Interviewer: The target is the bacterial thiol-disulfide oxidoreductase ResA: MVQLVAGTYPLRWPSLPGPPKVGSPAPPIDVEPYRGEMSRQLARGRKHLLFFWATWCGACKAALPELQAFAETNGVRVVAITDEPRKQLDRFFENYRGVFPPDVAIDEFRKAFVAYGVSGTPTFVLVDEDGHVSAVHVGYDAKRGLPFEGWTWHR

The starting minibinder has 91 residues: HKTPKERQEEIYSLAFGFAVLGKKLVKKGVVTEEEAEKAYEKAVEALEKGKIREALEIYHELRNLYHANNGKPPKEEVLEIFKKLVELAEQ

Computed backbone of the complex, before any changes:
Amino acid sequence: MVQLVAGTYPLRWPSLPGPPKVGSPAPPIDVEPYRGEMSRQLARGRKHLLFFWATWCGACKAALPELQAFAETNGVRVVAITDEPRKQLDRFFENYRGVFPPDVAIDEFRKAFVAYGVSGTPTFVLVDEDGHVSAVHVGYDAKRGLPFEGWTWHR
Amino acid sequence: HKTPKERQEEIYSLAFGFAVLGKKLVKKGVVTEEEAEKAYEKAVEALEKGKIREALEIYHELRNLYHANNGKPPKEEVLEIFKKLVELAEQ
């Protein structure tokens, strides 16, 4: 039986982690590229917006035009991360006609979801060029929009 | 060729996925805390036996059922999926 290292589910009915603190180092990711110019890890020297989403998530899709406009205006590379299997993404993109970030990755075993404390979608995490979390935003309400005006590029 | 560390991370992370879904089902009143906790324990048992791909498939089945029903799937369908976890843990 494989013995799990510290931080395991020891593993009674665990407490769920929260998202990272603004200003902290962004947790590393190790995701499977689905499409775009994705690598398994975030490139240093670039601003990234981690977009944790799912194909069934209406609020995620509602956010896409606003998210795309933000990314284009600010030179931010959006990485769309889902824990869904590849075949579910294949079905989604076969029929989807709207805007969507070009970089899409699969977190098959939820390692990035757990590292970023994601328990609901959408979740947005801005990462600065030095690899530090600049902002975290959970959920999307079309009436309020995204709080992009309050987002700043800090370490 | 996964390393032992990579395998452990997969087990840990998927177990938390089952915990997230279980807690959501309890919050929505679909199952009791005891039912969800037992299913979680069986998911962990199956993962510890190396049944990682099989558990992942059951995780997605449960997640898909949850979302297809706007977080309120029929209890009997959830319990059928929980039974798959029990059976997997017993293999």

Where do they meet?

Designer: Mostly along target loops. Binder helices 1 and 2 cover the target's W13, P14 and L16, while helix 3 lies against its W56, D83 and E108 to R110. The structures and binding outcomes are all predictions, with no affinity measurements behind them.

Interviewer: What does the substitution E33L in binder helix 2 do?

Designer: Computed binding holds steady. Leucine rests against the target's W13 as glutamate does, so a more hydrophobic side chain brings no evident benefit. We keep the starting design.

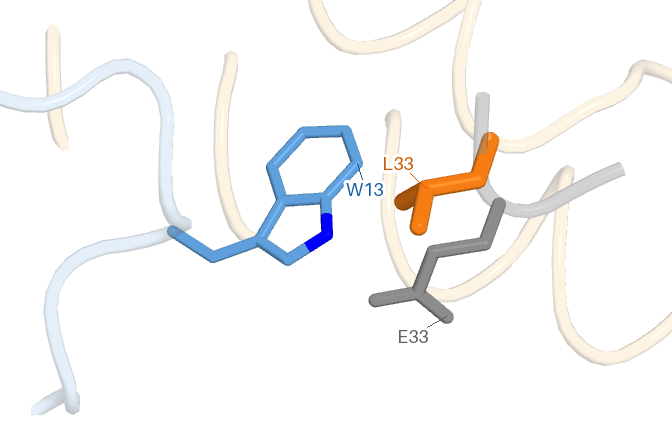
Binder E33L beside target W13, with the old side chain gray, the new one orange and target residues blue. Throughout, dashed lines are the polar contacts of just the one model drawn; the text counts only contacts that most of the models share.

Interviewer: And Y12R/Y59F, in helices 1 and 3?

Designer: Computed binding goes up, making this the best design so far. Arginine at 12 gives up tyrosine's contact with the target's T8 and finds no stable partner. Phenylalanine at 59 still leans on the target's R110 but lacks the hydroxyl that hydrogen-bonded to D83 and R110. These losses don't explain the gain, and neither substitution can be credited alone.

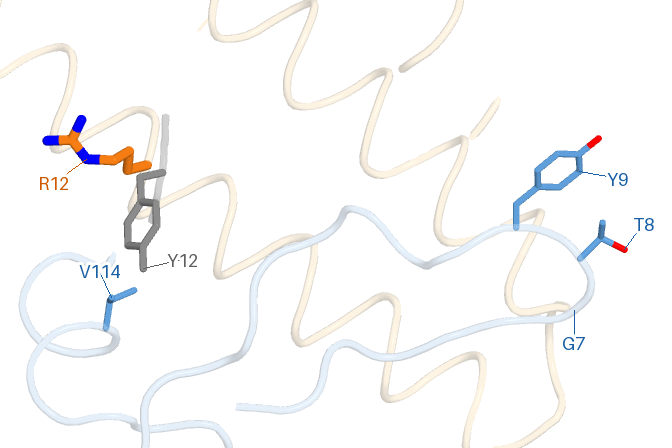
Binder Y12R near target T8, Y9 and V114.

Interviewer: With those in place, how does R63M fare?

Designer: Computed binding drops sharply. The helix 3 arginine lies against the target's W56 and forms a salt bridge with D83, though close to the positive R110. Methionine cannot form that bridge, but the mutant has no reliable docking arrangement, so the cause is uncertain.

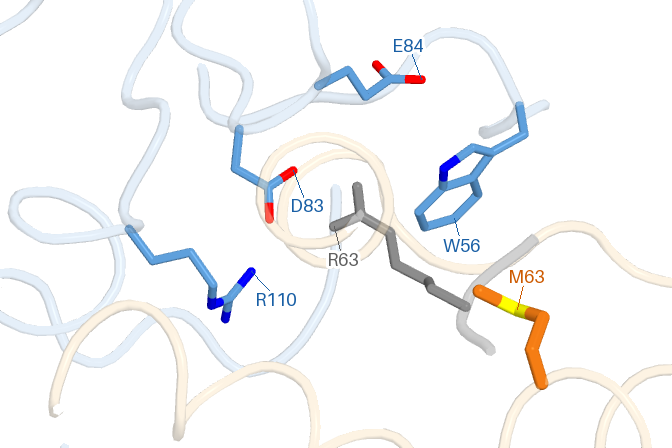
Binder R63M, overlaid on the earlier design's pose, near target W56, D83 and R110.

Interviewer: What about F59A?

Designer: It lowers computed binding. Alanine no longer reaches the target's R110, which suggests that the ring's packing against that long side chain is useful. Phenylalanine stays.

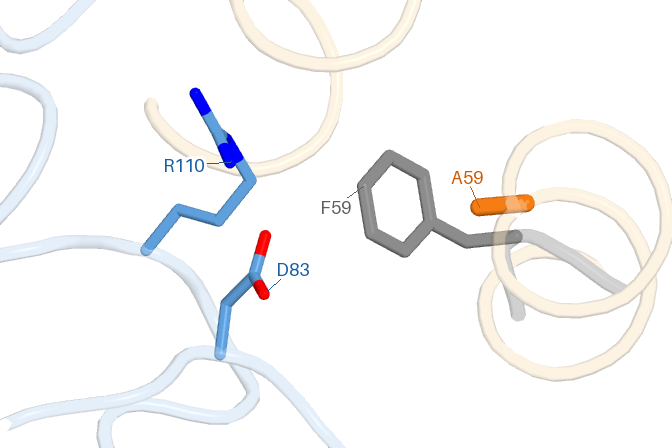
Binder F59A near target D83 and R110.

Interviewer: What comes of K23R/A36H/I52V, spread over helices 1 to 3?

Designer: Computed binding goes down. Residues 23 and 36 still touch the target's W13, and 52 its F109, but arginine lacks lysine's hydrogen bond to the target's P14 backbone. The binder shifts, and its Y40 leaves W13 and P14. A poorer fit around that loop may be responsible, though the substitutions aren't separated here.

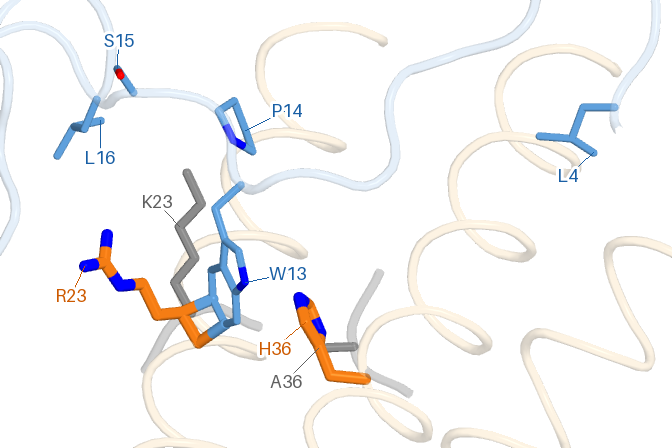
Binder K23R/A36H near target W13, P14 and S15.

Interviewer: How about reversing a charge in helix 2, with E37K?

Designer: Computed binding rises, and this becomes the best design so far. Glutamate touches the target's L11, whereas lysine lies against W13, where its long chain suits a broad aromatic ring. The binder repositions: its K23 gains hydrogen bonds to the target's W13 backbone and S15, and its Y40 to the L11 backbone. The benefit probably involves this whole rearrangement.

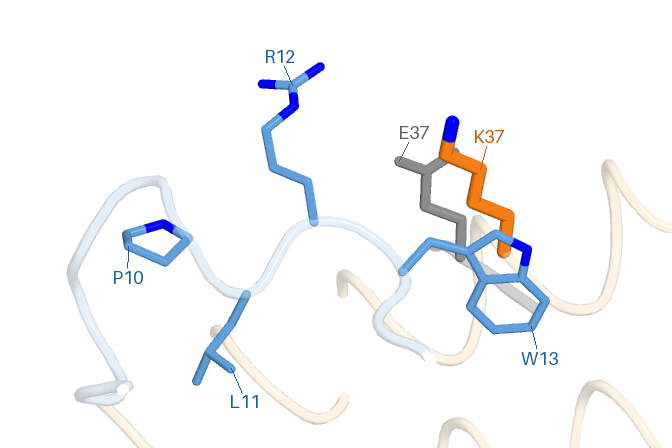
Binder E37K near target L11 and W13.

Interviewer: What happens on adding P4E/I52P/R63S?

Designer: Computed binding goes up, so all three are carried forward. Position 4, in helix 1, has no lasting target contact either way. Proline, near the start of helix 3 where it is more easily accommodated, keeps isoleucine's contact with the target's F109. Serine at 63 only grazes the target's W56, losing the D83 salt bridge but also the like charge beside R110.

Meanwhile, binder R53 gains contact with target F109, and binder H60 and N64 hydrogen-bond to the target's D83 backbone and Q88. Helix 3 may sit better, though no single substitution gets the credit. The salt bridge is evidently dispensable here, so its loss alone is a poor explanation for R63M.

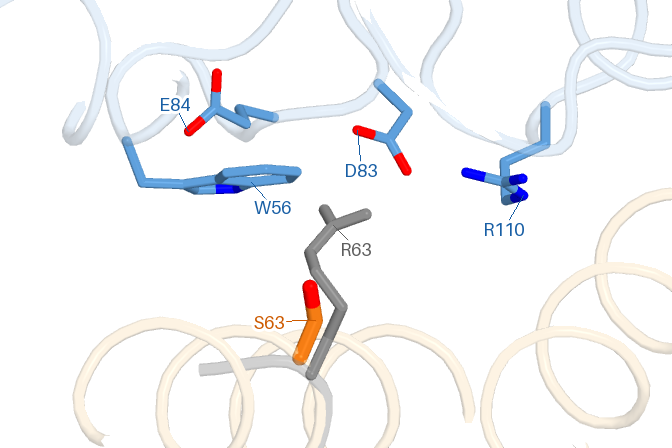
Binder R63S near target W56, D83 and R110.

Interviewer: Does F16L, in helix 1, change anything?

Designer: Computed binding is about the same. Phenylalanine spans the target's P14 to P17 and V114, while leucine touches just P14 and V114, which seems to suffice. F16 remains.

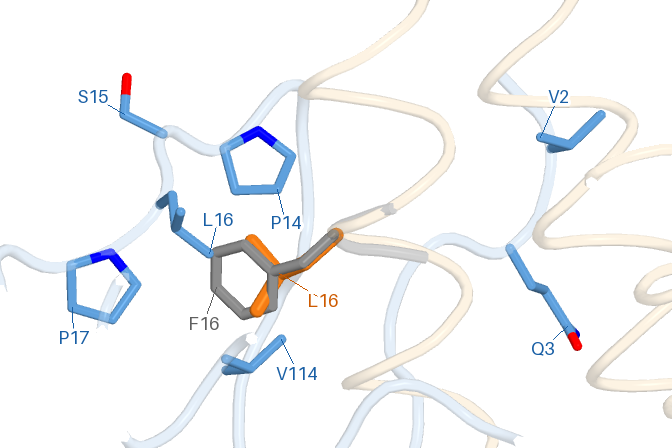
Binder F16L near target P14, L16, P17 and V114.

Interviewer: And K23R by itself?

Designer: Computed binding falls steeply. Lysine hydrogen-bonds to the target's S15 and the backbone of W13 and P14. Arginine keeps only the packing against W13, and binder E33 also loses hold of that tryptophan. The charge is unchanged, so lysine's compact tip probably fits this loop better than arginine's wide, flat one.

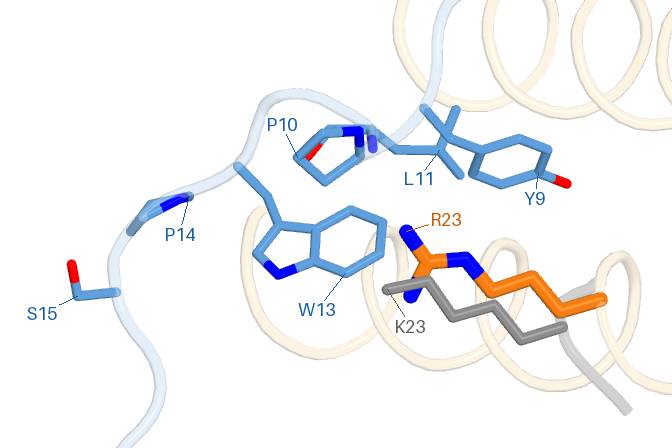
Binder K23R near target W13, P14 and S15.

Interviewer: What does A19Y do, a turn away in the same helix?

Designer: It sends computed binding far down. Alanine nestles against the target's W13 and P14. Tyrosine instead contacts Y9 and L11, hydrogen-bonding to the Y9 backbone, while the binder moves and its K23 loses W13. The ring is likely too big for alanine's space.

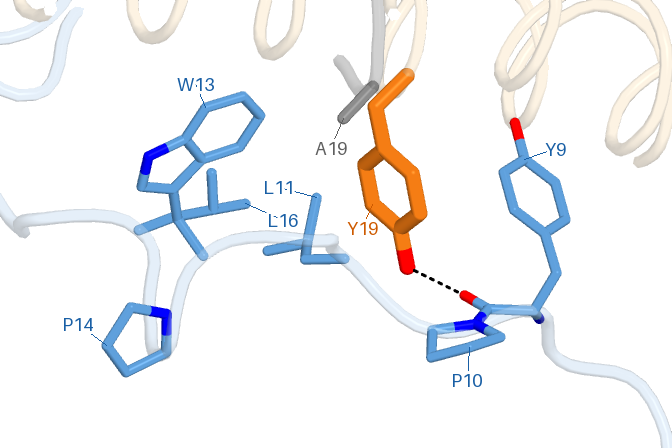
Binder A19Y near target Y9, L11, W13 and P14.

Interviewer: How does V20L/E48L compare?

Designer: Computed binding is essentially level, so neither is kept. In helix 1, residue 20 trades the target's L16 for S119. In helix 2, residue 48 goes from brushing the target's V5 to G7 to brushing Y9. Binder K23 loses its hydrogen bonds to S15 and the W13 backbone without an evident net cost.

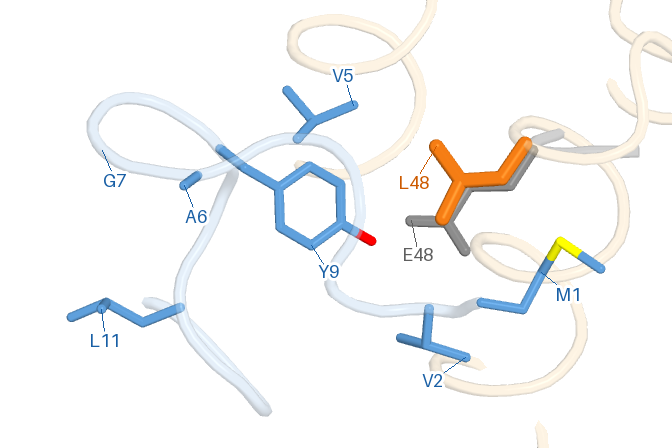
Binder E48L near target V5, A6, G7 and Y9.

Interviewer: And the mutant K23R/E48L/E80K?

Designer: Computed binding goes down sharply. Leucine at 48 now settles on the target's Y9, and position 80, in helix 4, has no stable target contact before or after. Arginine at 23 keeps the backbone hydrogen bonds this time but loses S15, and binder E33 again lets go of target W13. K23R is the likeliest cause given its effect alone, so those backbone bonds apparently aren't enough.

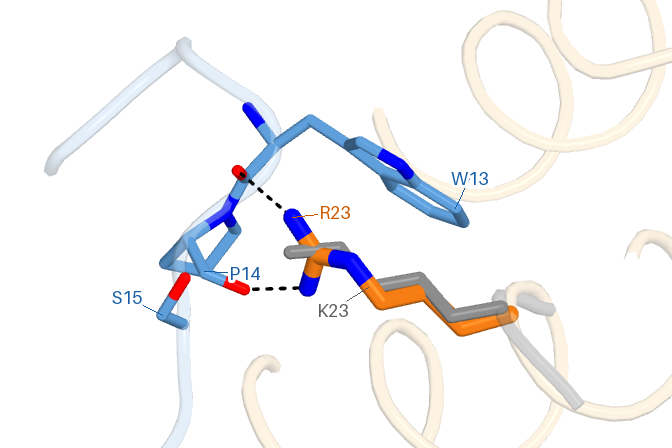
Binder K23R beside target W13, P14 and S15.

Interviewer: What if tyrosine returns, with R12Y?

Designer: Computed binding declines. Tyrosine touches the target's Y9, where arginine has no steady partner, yet binder K23 loses its bond to target S15. That bond also disappears harmlessly in V20L/E48L, so the contacts don't settle why arginine is preferred.

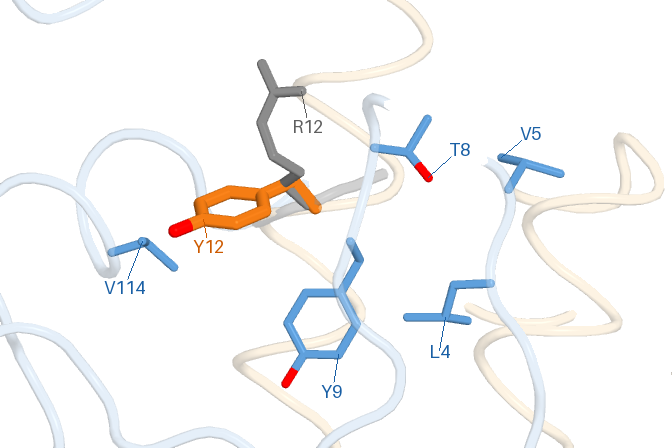
Binder R12Y near target T8, Y9 and V114.

Interviewer: What about V20L alone?

Designer: There is no real change in computed binding. Leucine keeps valine's contact with the target's L16 and adds S119, while binder K23 loses its bonds to S15 and the W13 backbone. These effects may offset each other. Valine stays.

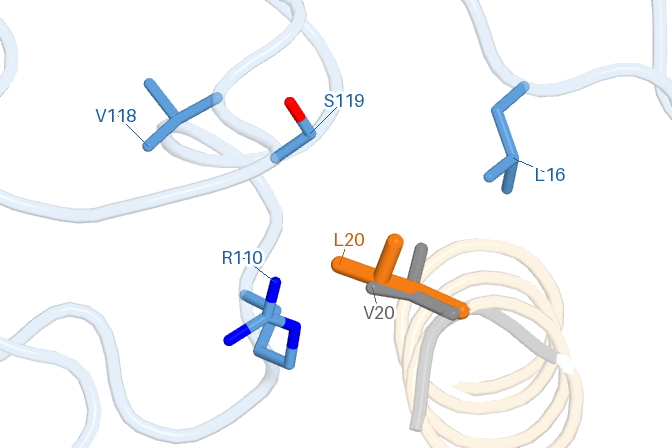
Binder V20L near target L16 and S119.

Interviewer: And S13R/P52I/N64T?

Designer: Computed binding plunges. Beforehand, S13 in helix 1 touches the target's K111, while in helix 3, P52 meets F109 and N64 hydrogen-bonds to Q88. The mutant cannot be placed with confidence. Arginine might crowd and repel K111, and threonine might fall short of Q88, but these are untested inferences.

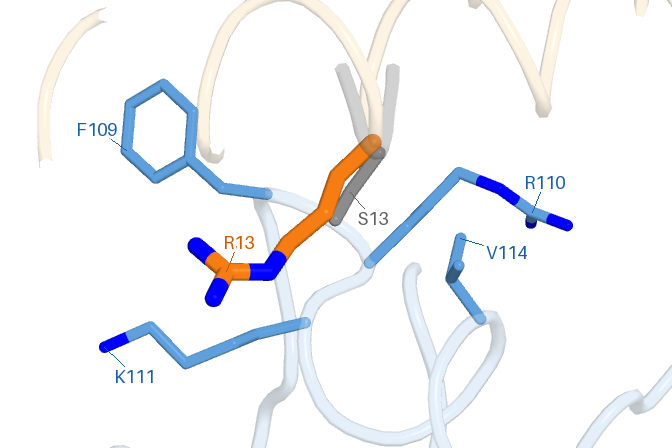
Binder S13R near target F109, R110, K111 and V114.

Interviewer: Which design comes out best overall?

Designer: The one carrying P4E/Y12R/E37K/I52P/Y59F/R63S. Its computed binding is far above the start's, and its predicted interface is confident. Its sequence is: HKTEKERQEEIRSLAFGFAVLGKKLVKKGVVTEEEAKKAYEKAVEALEKGKPREALEIFHELSNLYHANNGKPPKEEVLEIFKKLVELAEQ

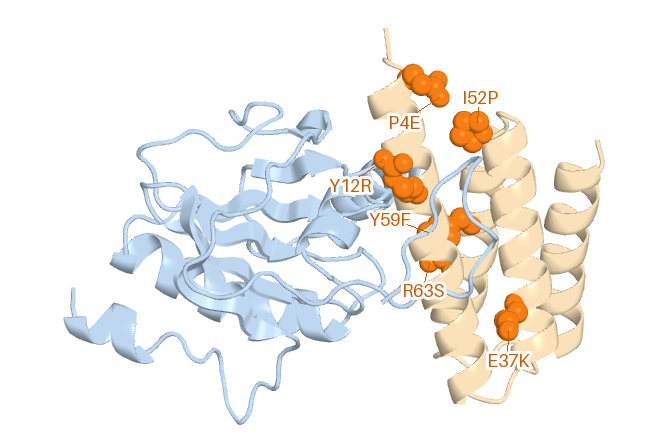
The final complex, with the target pale blue, the binder pale orange and side chains that differ from the start as orange spheres.

Interviewer: So what does this target want from a binder?

Designer: The predictions favor a close fit around the target's W13 to S15 loop: lysine at binder positions 23 and 37, a small alanine at 19, and E33, A36 and Y40 around the tryptophan. Positions 16 and 20 take hydrophobic side chains, with leucine tolerated at either.

Along helix 3, they favor an aromatic ring at 59 against the target's R110. The best design also places P52, R53 and L56 against target E108 and F109, with H60 and N64 hydrogen-bonding nearby and serine at 63, though these were not tested singly. Arginine beats tyrosine at 12 despite having no steady contact.

They argue against arginine at 23, tyrosine at 19, alanine at 59, methionine at 63 and the combination S13R/P52I/N64T.